# Designing a minibinder for ribosomal protein uL22

The target is the bacterial large ribosomal subunit protein uL22.

Target sequence: MESVARSKYLRMSPRKMRRVAELVKGKMVHEAVDLLRYVPKRAAVPLSKTIKSAAANMIAQEGTARVKAEELRVTSIIIDGGPILKRFRAVGMGRAFRIRKRTCHLSVRVSDEGRAERRLAREHARRTRKRKPTKPSVAEEEE

Starting binder sequence: SIQSRVYRAIEAVDRMDPGNRERVRRELEYLYRELERRLRSGENPSEARALISIVETLLRRVSQ

A model of the two together, with the target as the first chain:
């Protein structure tokens, strides 16, 4: 199971975002969020927010009975270049020069990588190993 | 503090060039050993775990 969150038009260069993203790619969601608290880069804030949003989307999509937040890993971080903002800045003596401010778009994918299915299967096998179910599994389900 | 040194190590890796690469690696190796020692002592384990994760990632980057 997997889910995505996006943050668009971030006032941050793709290069600066990619540097911070390298620190957390492949980490479990909780590890990534905690790690980013200790990174003194402006890119850490929007990255952490987007990771949290991807995890929240997974929980909303699948429900808390099936998916545990601690089982989620950051599997993909995609950073695209956004529009370049052009500015003029006065430099004194009647001069101006062009300043280019880069933007980026951030997409974060999280996945449980099959952990929820494996956990639930182990729990089911543990419960039924000692005793065979005696109730018939034939129940009326069609309607 | 060790946190401040890790912060400076992040900047040092970002600005790394072939001439200072080995110095940056040695600094990161020192920080790794110091953080392992702090984990063993049990003081501030969540901070130490987070900082070790950062330092390990930086070491991999320096090794490329």

All structures and binding changes here come from computation, with nothing measured in the lab.

## Arg61 to Tyr

What happens if binder Arg61, late in helix 3, becomes Tyr? The mutant is a poorer predicted binder, so the starting design remains the parent sequence. Arg61 forms a salt bridge with target Glu22 and a hydrogen bond to the backbone of target Arg19, despite their shared positive charge. With Tyr the binder cannot be placed reliably; perhaps a rigid ring fits badly here.

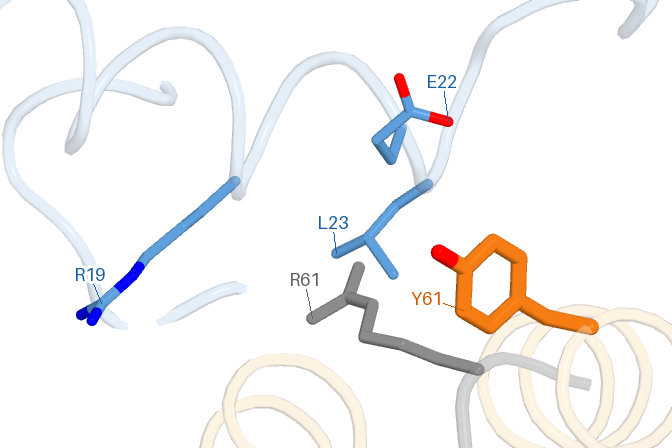
Arg61 to Tyr, with the old side chain gray, the new one orange and target Arg19, Glu22 and Leu23 blue. Each close-up shows one of several predicted models, with close polar atoms joined by dashes; the text goes by what most predictions agree on, which may be fewer bonds.

## Glu47 to Met and Arg61 to Met

What if both Glu47 and Arg61 in binder helix 3 become Met? This gives a better predicted binder, which becomes the parent sequence. Met47 lies against target Tyr38 as Glu did, Met61 only brushes target Glu22 and Leu23, and binder Thr57 gains a hydrogen bond to target Lys27. Relief of repulsion from target Arg19 may outweigh the lost salt bridge, though either substitution could be responsible.

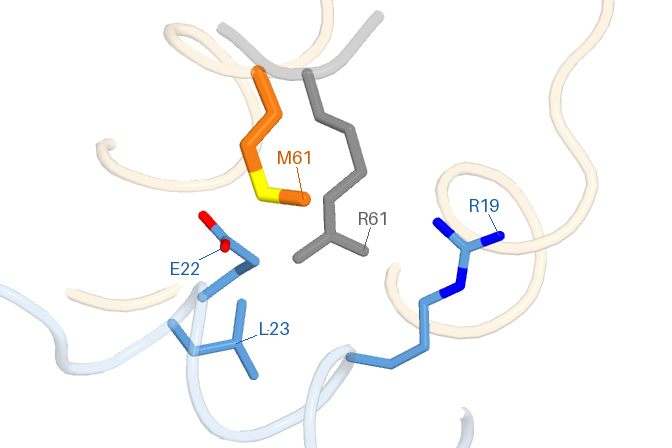
Arg61 to Met beside target Arg19, Glu22 and Leu23.

## Thr57 to Phe

How does Phe fare in place of Thr57 in binder helix 3? It makes a far poorer predicted binder and is dropped. Thr rests against target Leu23 while hydrogen bonding to target Lys27. Phe has no hydroxyl and needs much more room, which may be why no dependable complex emerges.

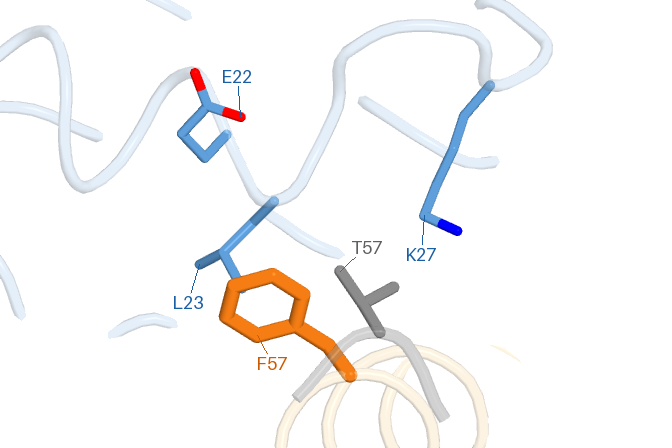
Thr57 to Phe near target Glu22, Leu23 and Lys27.

## Ile10 to Leu, Glu11 to Asp and Leu58 to Phe

What comes of changing binder Ile10 to Leu and Glu11 to Asp in helix 1, with Leu58 to Phe in helix 3? The result is a much poorer predicted binder, and the parent sequence stays. In the parent, Ile10 grazes target Pro40 and Lys41, Glu11 forms a salt bridge with that lysine, and Leu58 skims target Leu23. Asp might fall short or Phe might crowd its neighbours, but the mutant's placement is too uncertain to tell.

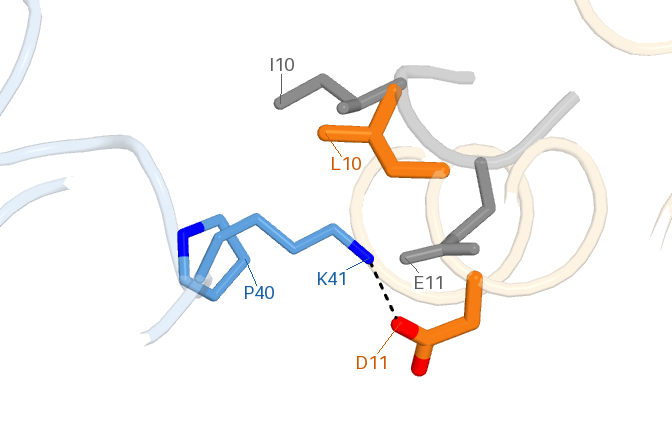
Ile10 to Leu and Glu11 to Asp, with target Pro40 and Lys41.

## Tyr7 to His

Does it matter if Tyr7 in binder helix 1 becomes His? It does: this better predicted binder is the new parent sequence. Tyr leans on target Tyr38 and Pro40. His keeps the proline contact and hydrogen bonds to the backbone of target Tyr38, suggesting that the smaller ring brings a nitrogen within reach of the main chain.

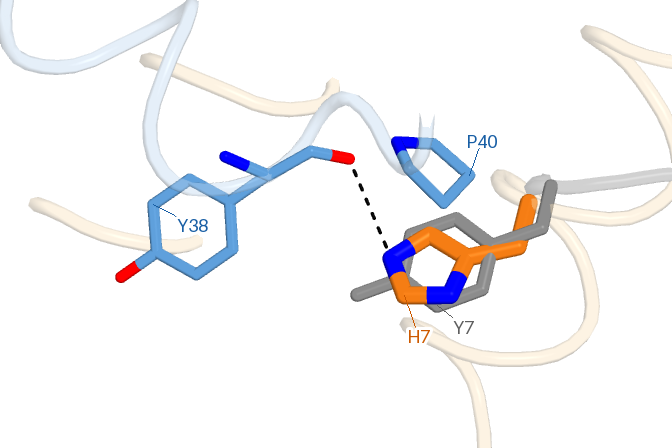
Tyr7 to His beside target Tyr38 and Pro40.

## Leu51 to Ser and Leu58 to Asp

What follows when Leu51 becomes Ser and Leu58 becomes Asp in binder helix 3? The mutant is a far poorer predicted binder and is set aside. Leu51 sits against target Tyr38, and Leu58 lightly meets target Leu23. Polar replacements probably cover these hydrophobic side chains badly, although the mutant has no trustworthy binding geometry to inspect.

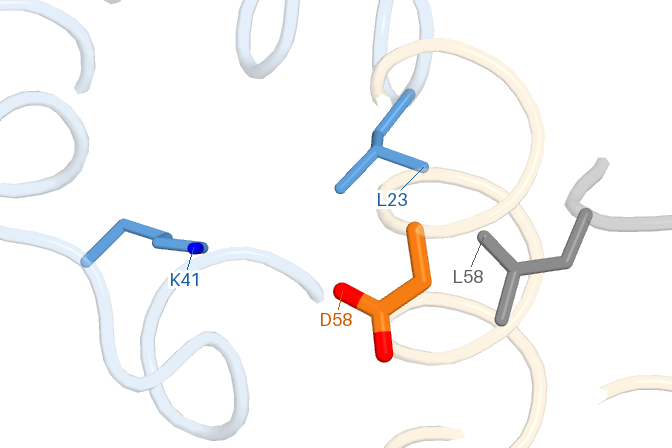
Leu58 to Asp, overlaid on the earlier design's pose, with target Leu23 and Lys41.

## Ala50 to Tyr

What does enlarging Ala50 to Tyr do in binder helix 3? It yields a much poorer predicted binder, so Ala stays. Ala contacts target Tyr38, whereas Tyr also reaches target Leu35 and Asp34, hydrogen bonding to the latter. Meanwhile binder Thr57 loses its bond to target Lys27. The ring may shift the helix; added contacts evidently do not guarantee a gain.

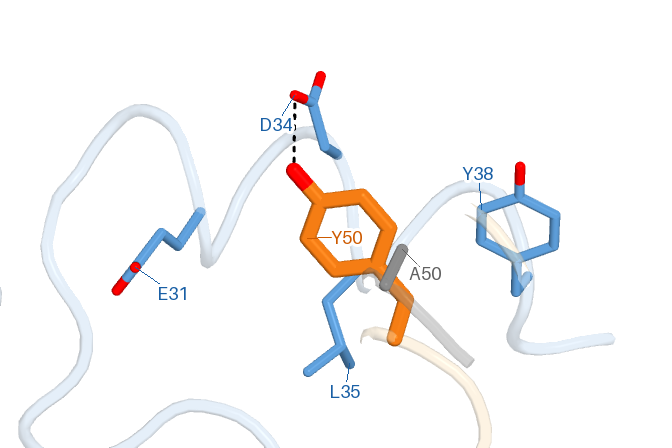
Ala50 to Tyr among target Glu31, Asp34, Leu35 and Tyr38.

## Glu36 to Arg and Met47 to Glu

And if binder Glu36 in helix 2 becomes Arg while Met47 returns to Glu? The mutant is neither a better nor a poorer predicted binder, and the parent sequence is kept. Position 36 has no lasting target contact either way, and Glu47 meets target Tyr38 as Met does. This hints that the earlier paired gain owes more to Met61.

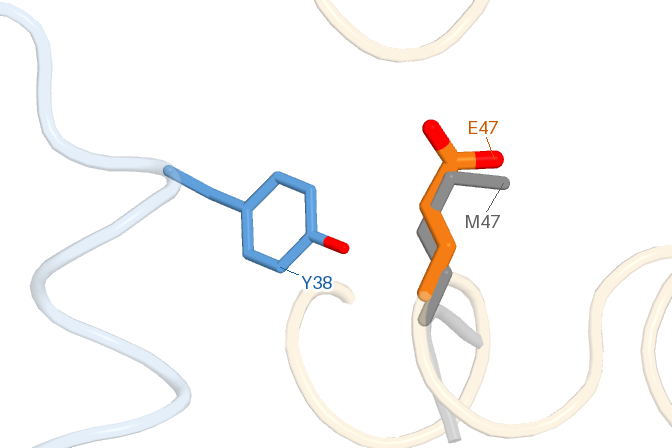
Met47 to Glu next to target Tyr38.

## Asp14 to Met and Met47 to Arg

How does the binder respond to Asp14 to Met in helix 1, together with Met47 to Arg? It becomes a poorer predicted binder, and neither substitution is kept. Asp14 forms salt bridges with target Arg19 and Lys41. Met14 touches both, plus target Leu23, and makes a backbone hydrogen bond to that arginine, but it cannot pair with their charges. Arg47 retains the contact with target Tyr38.

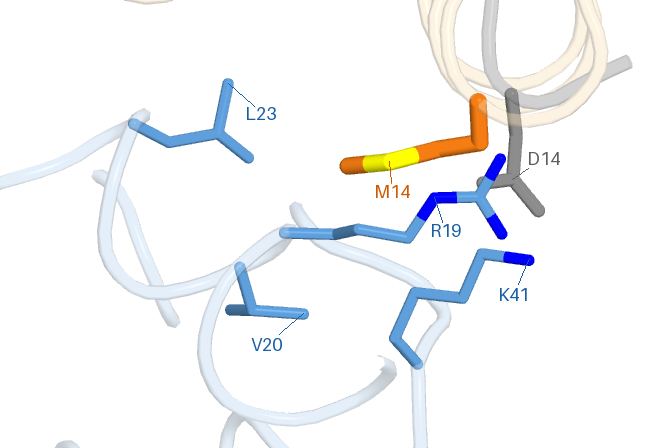
Asp14 to Met among target Arg19, Val20, Leu23 and Lys41.

## Asp14 to Met and Glu29 to Arg

What if binder Asp14 to Met comes with Glu29 to Arg in helix 2? Again we get a poorer predicted binder, leaving the parent sequence in place. Position 29 makes no persistent target contact before or after. Met14 lies against target Arg19 and Leu23, with the same backbone hydrogen bond. Both Met14 mutants give up Asp's salt bridges, making the missing negative charge the likely cause.

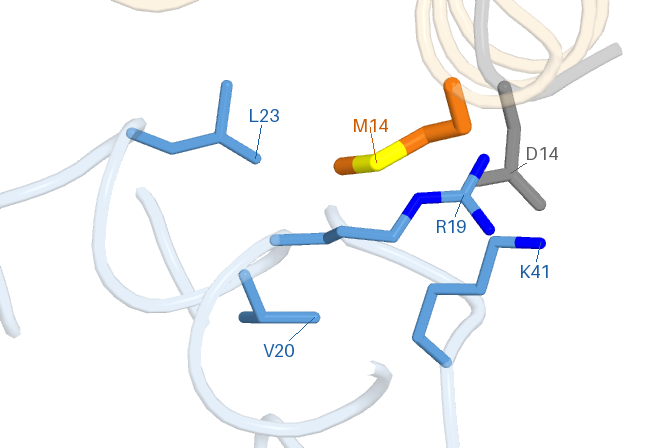
Asp14 to Met, with target Arg19, Val20, Leu23 and Lys41 drawn.

## Ile10 to Val and Ala50 to Val

Where does placing Val at both binder Ile10 and Ala50 lead? To a far poorer predicted binder, which is discarded. Ile10 brushes target Val39, Pro40 and Lys41, while Ala50 nestles against target Tyr38. Val shortens one side chain and adds a branch to the other, and it favors helices less than Ala does. Either change could matter, since the mutant's position on the target is unresolved.

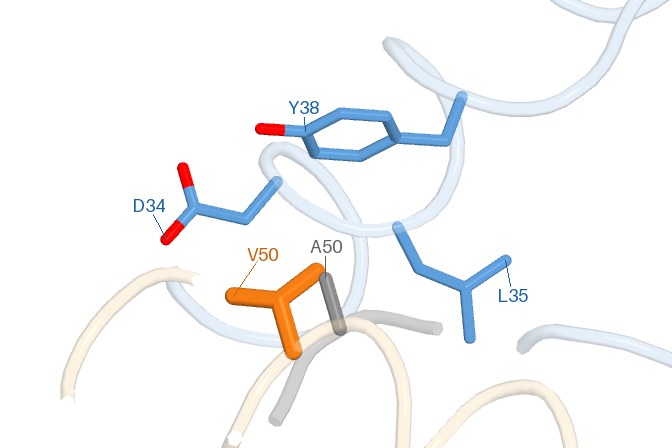
Ala50 to Val near target Asp34, Leu35 and Tyr38.

## Gln3 to Trp

What about Gln3 to Trp, at the start of binder helix 1? A much poorer predicted binder results, so Gln remains. Both side chains rest on target Tyr38, and the contacts do not explain the drop.

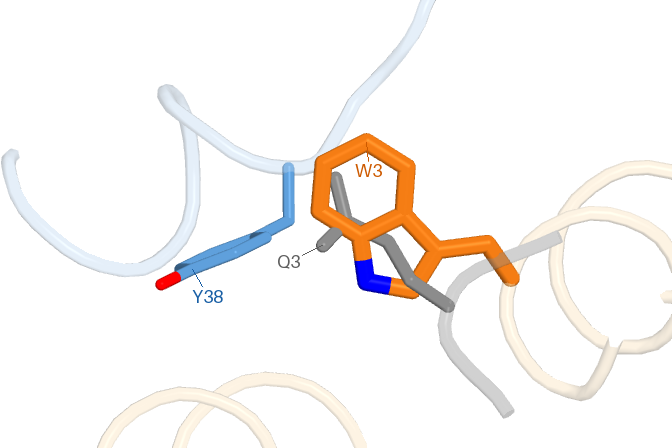
Gln3 to Trp beside target Tyr38.

## Asp17 to Asn, Ser46 to Arg and Ala48 to Asn

What is the effect of Asp17 to Asn in a binder loop, plus Ser46 to Arg and Ala48 to Asn in helix 3? Together they make a better predicted binder, and all three enter the parent sequence. None of the old residues steadily touches the target, and of the new ones only Arg46 does. It forms a salt bridge with target Asp34, though it also approaches the like charge of target Arg37. That bridge is a plausible source of the gain, but Arg46 is not tested alone.

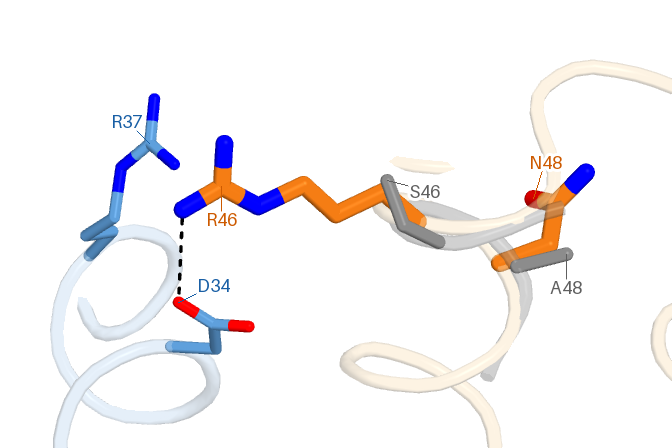
Ser46 to Arg and Ala48 to Asn, with target Asp34 and Arg37.

## Ala50 to Tyr with Arg46 present

How does binder Ala50 to Tyr behave in this parent sequence? It gives about as good a predicted binder and is not adopted. Tyr spreads across target Glu31, Asp34, Leu35 and Tyr38, hydrogen bonding to the aspartate. Binder Arg46 moves clear of target Arg37, but binder Ile54 loses target Tyr38 and binder Thr57 loses its bond to target Lys27. Gains and losses may cancel. That bond also breaks in the earlier Tyr50 mutant, so its loss alone cannot explain the large drop there.

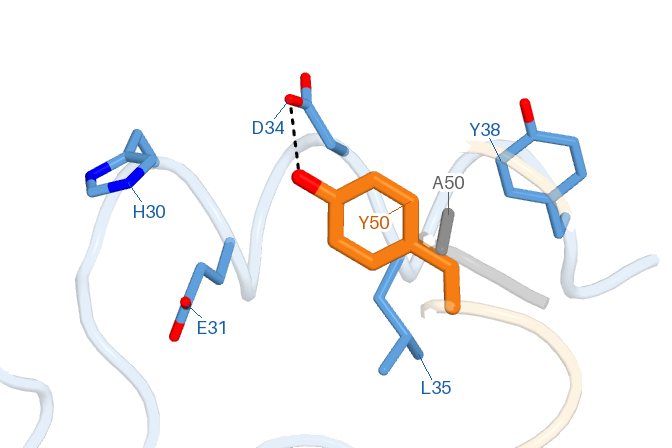
Ala50 to Tyr among target His30, Glu31, Asp34, Leu35 and Tyr38.

## Asn44 to Asp, Ala50 to Tyr and Glu56 to Gln

What if Ala50 to Tyr is joined by Asn44 to Asp in a binder loop and Glu56 to Gln in helix 3? The mutant is a comparable predicted binder, so the parent sequence stands. Positions 44 and 56 do not regularly meet the target in either form, and Tyr50 brings the same exchange of contacts as it does alone.

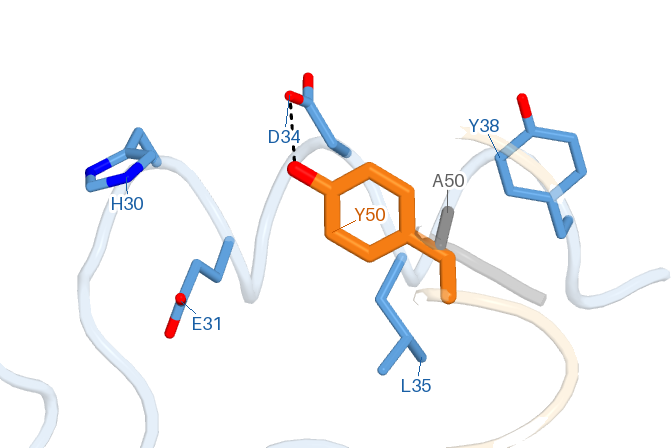
Ala50 to Tyr, shown with target His30, Glu31, Asp34, Leu35 and Tyr38.

## Ser53 to Tyr

How does Tyr do one turn along binder helix 3, replacing Ser53? This mutant is a far poorer predicted binder and is left behind. Ser only grazes target Lys27 and Leu35, while Tyr lies against target Glu31 and hydrogen bonds to it. These contacts leave the decline unexplained, though the extra bulk may be hard to accommodate.

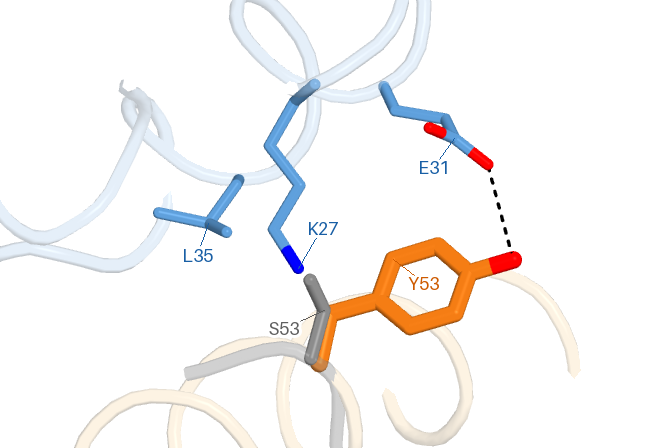
Ser53 to Tyr near target Lys27, Glu31 and Leu35.

## Ser41 to Arg and Ala50 to Tyr

What does Ser41 to Arg in binder helix 2 do alongside Ala50 to Tyr? Predicted binding is essentially unchanged, and neither is retained. Binder position 41 has no stable target contact as Ser or Arg. Tyr50 repeats its gains and losses, while binder Ile10 now meets target Lys41 and binder Thr57 meets target Glu22, with no evident net benefit.

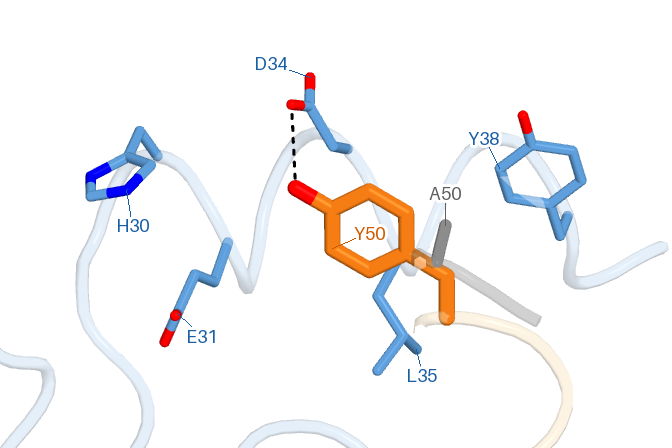
Ala50 to Tyr beside target His30, Glu31, Asp34, Leu35 and Tyr38.

## Ile54 to Phe and Leu58 to Asp

What should we expect from Ile54 to Phe and Leu58 to Asp in binder helix 3? They produce a much poorer predicted binder and are dropped. Phe54 keeps Ile's contacts with target Leu35 and Tyr38 and adds target Leu23 and Val39. Position 58 trades target Leu23 for a salt bridge with target Arg19.

Elsewhere, binder Ala50 gains target Leu35, but binder Asp14 and Leu51 stop packing against target Arg19 and Tyr38, respectively, and binder Thr57 loses its hydrogen bond. Such scattered changes suggest that the bulk, the charge or both disturb how the binder sits.

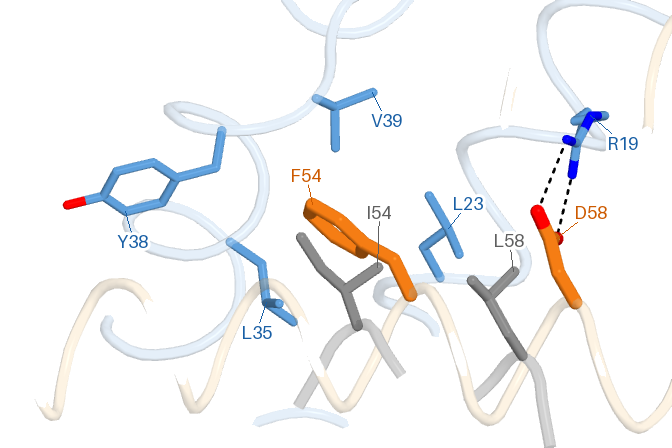
Ile54 to Phe and Leu58 to Asp, with target Arg19, Leu23, Leu35, Tyr38 and Val39.

## Met47 to Trp and Thr57 to Ile

How do Met47 to Trp and Thr57 to Ile play out in binder helix 3? The mutant is a far poorer predicted binder, so the parent sequence holds. Met47 rests on target Tyr38, and Thr57 touches target Leu23 and bonds to target Lys27. Ile keeps Thr's branching without its hydroxyl, and Trp adds bulk. With no convincing arrangement of the complex, neither can be singled out.

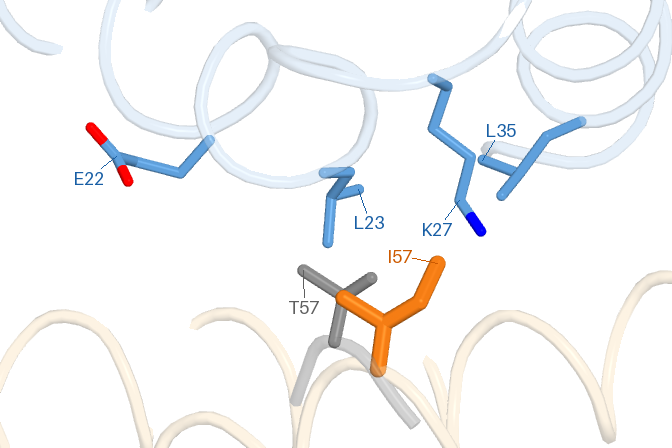
Thr57 to Ile near target Glu22, Leu23, Lys27 and Leu35.

## What uL22 wants from a binder

The best design carries Tyr7 to His, Asp17 to Asn, Ser46 to Arg, Glu47 to Met, Ala48 to Asn and Arg61 to Met. It is a far better predicted binder than the start, and its interface is modelled with confidence.

Final binder sequence: SIQSRVHRAIEAVDRMNPGNRERVRRELEYLYRELERRLRSGENPRMNRALISIVETLLRMVSQ

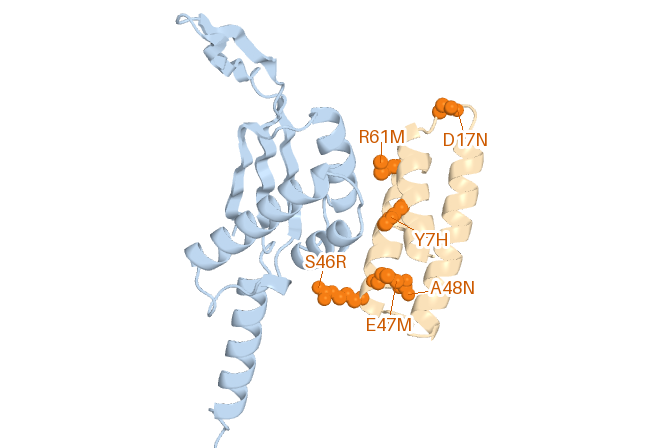
The whole final complex, with the target pale blue, the binder pale orange and side chains that differ from the start as orange spheres.

The predictions favor surrounding target Tyr38 with binder Gln3, Met47, Ala50, Leu51 and Ile54, while binder His7 bonds to its backbone. His7 is the only gain traced to a single substitution, and position 47 also appears to accept Glu. Aliphatic side chains at binder positions 51, 54 and 58 seem to suit the hydrophobic patch of target Leu23, Leu35 and Tyr38.

Around that patch, the predictions favor complementary polar groups: binder Glu11 and Asp14 for target Lys41, Asp14 also for target Arg19, a small hydroxyl-bearing Thr57 for target Lys27, and probably Arg46 for target Asp34. Flexible, neutral Met appears to suit binder position 61.

They disfavor large rings at binder positions 3, 53, 57 and 61, and combinations that remove the charge at 14 or put Asp at 58. Tyr at binder position 50 is at best neutral despite its extra contacts, so the predictions favor preserving the existing fit over simply touching more of the target.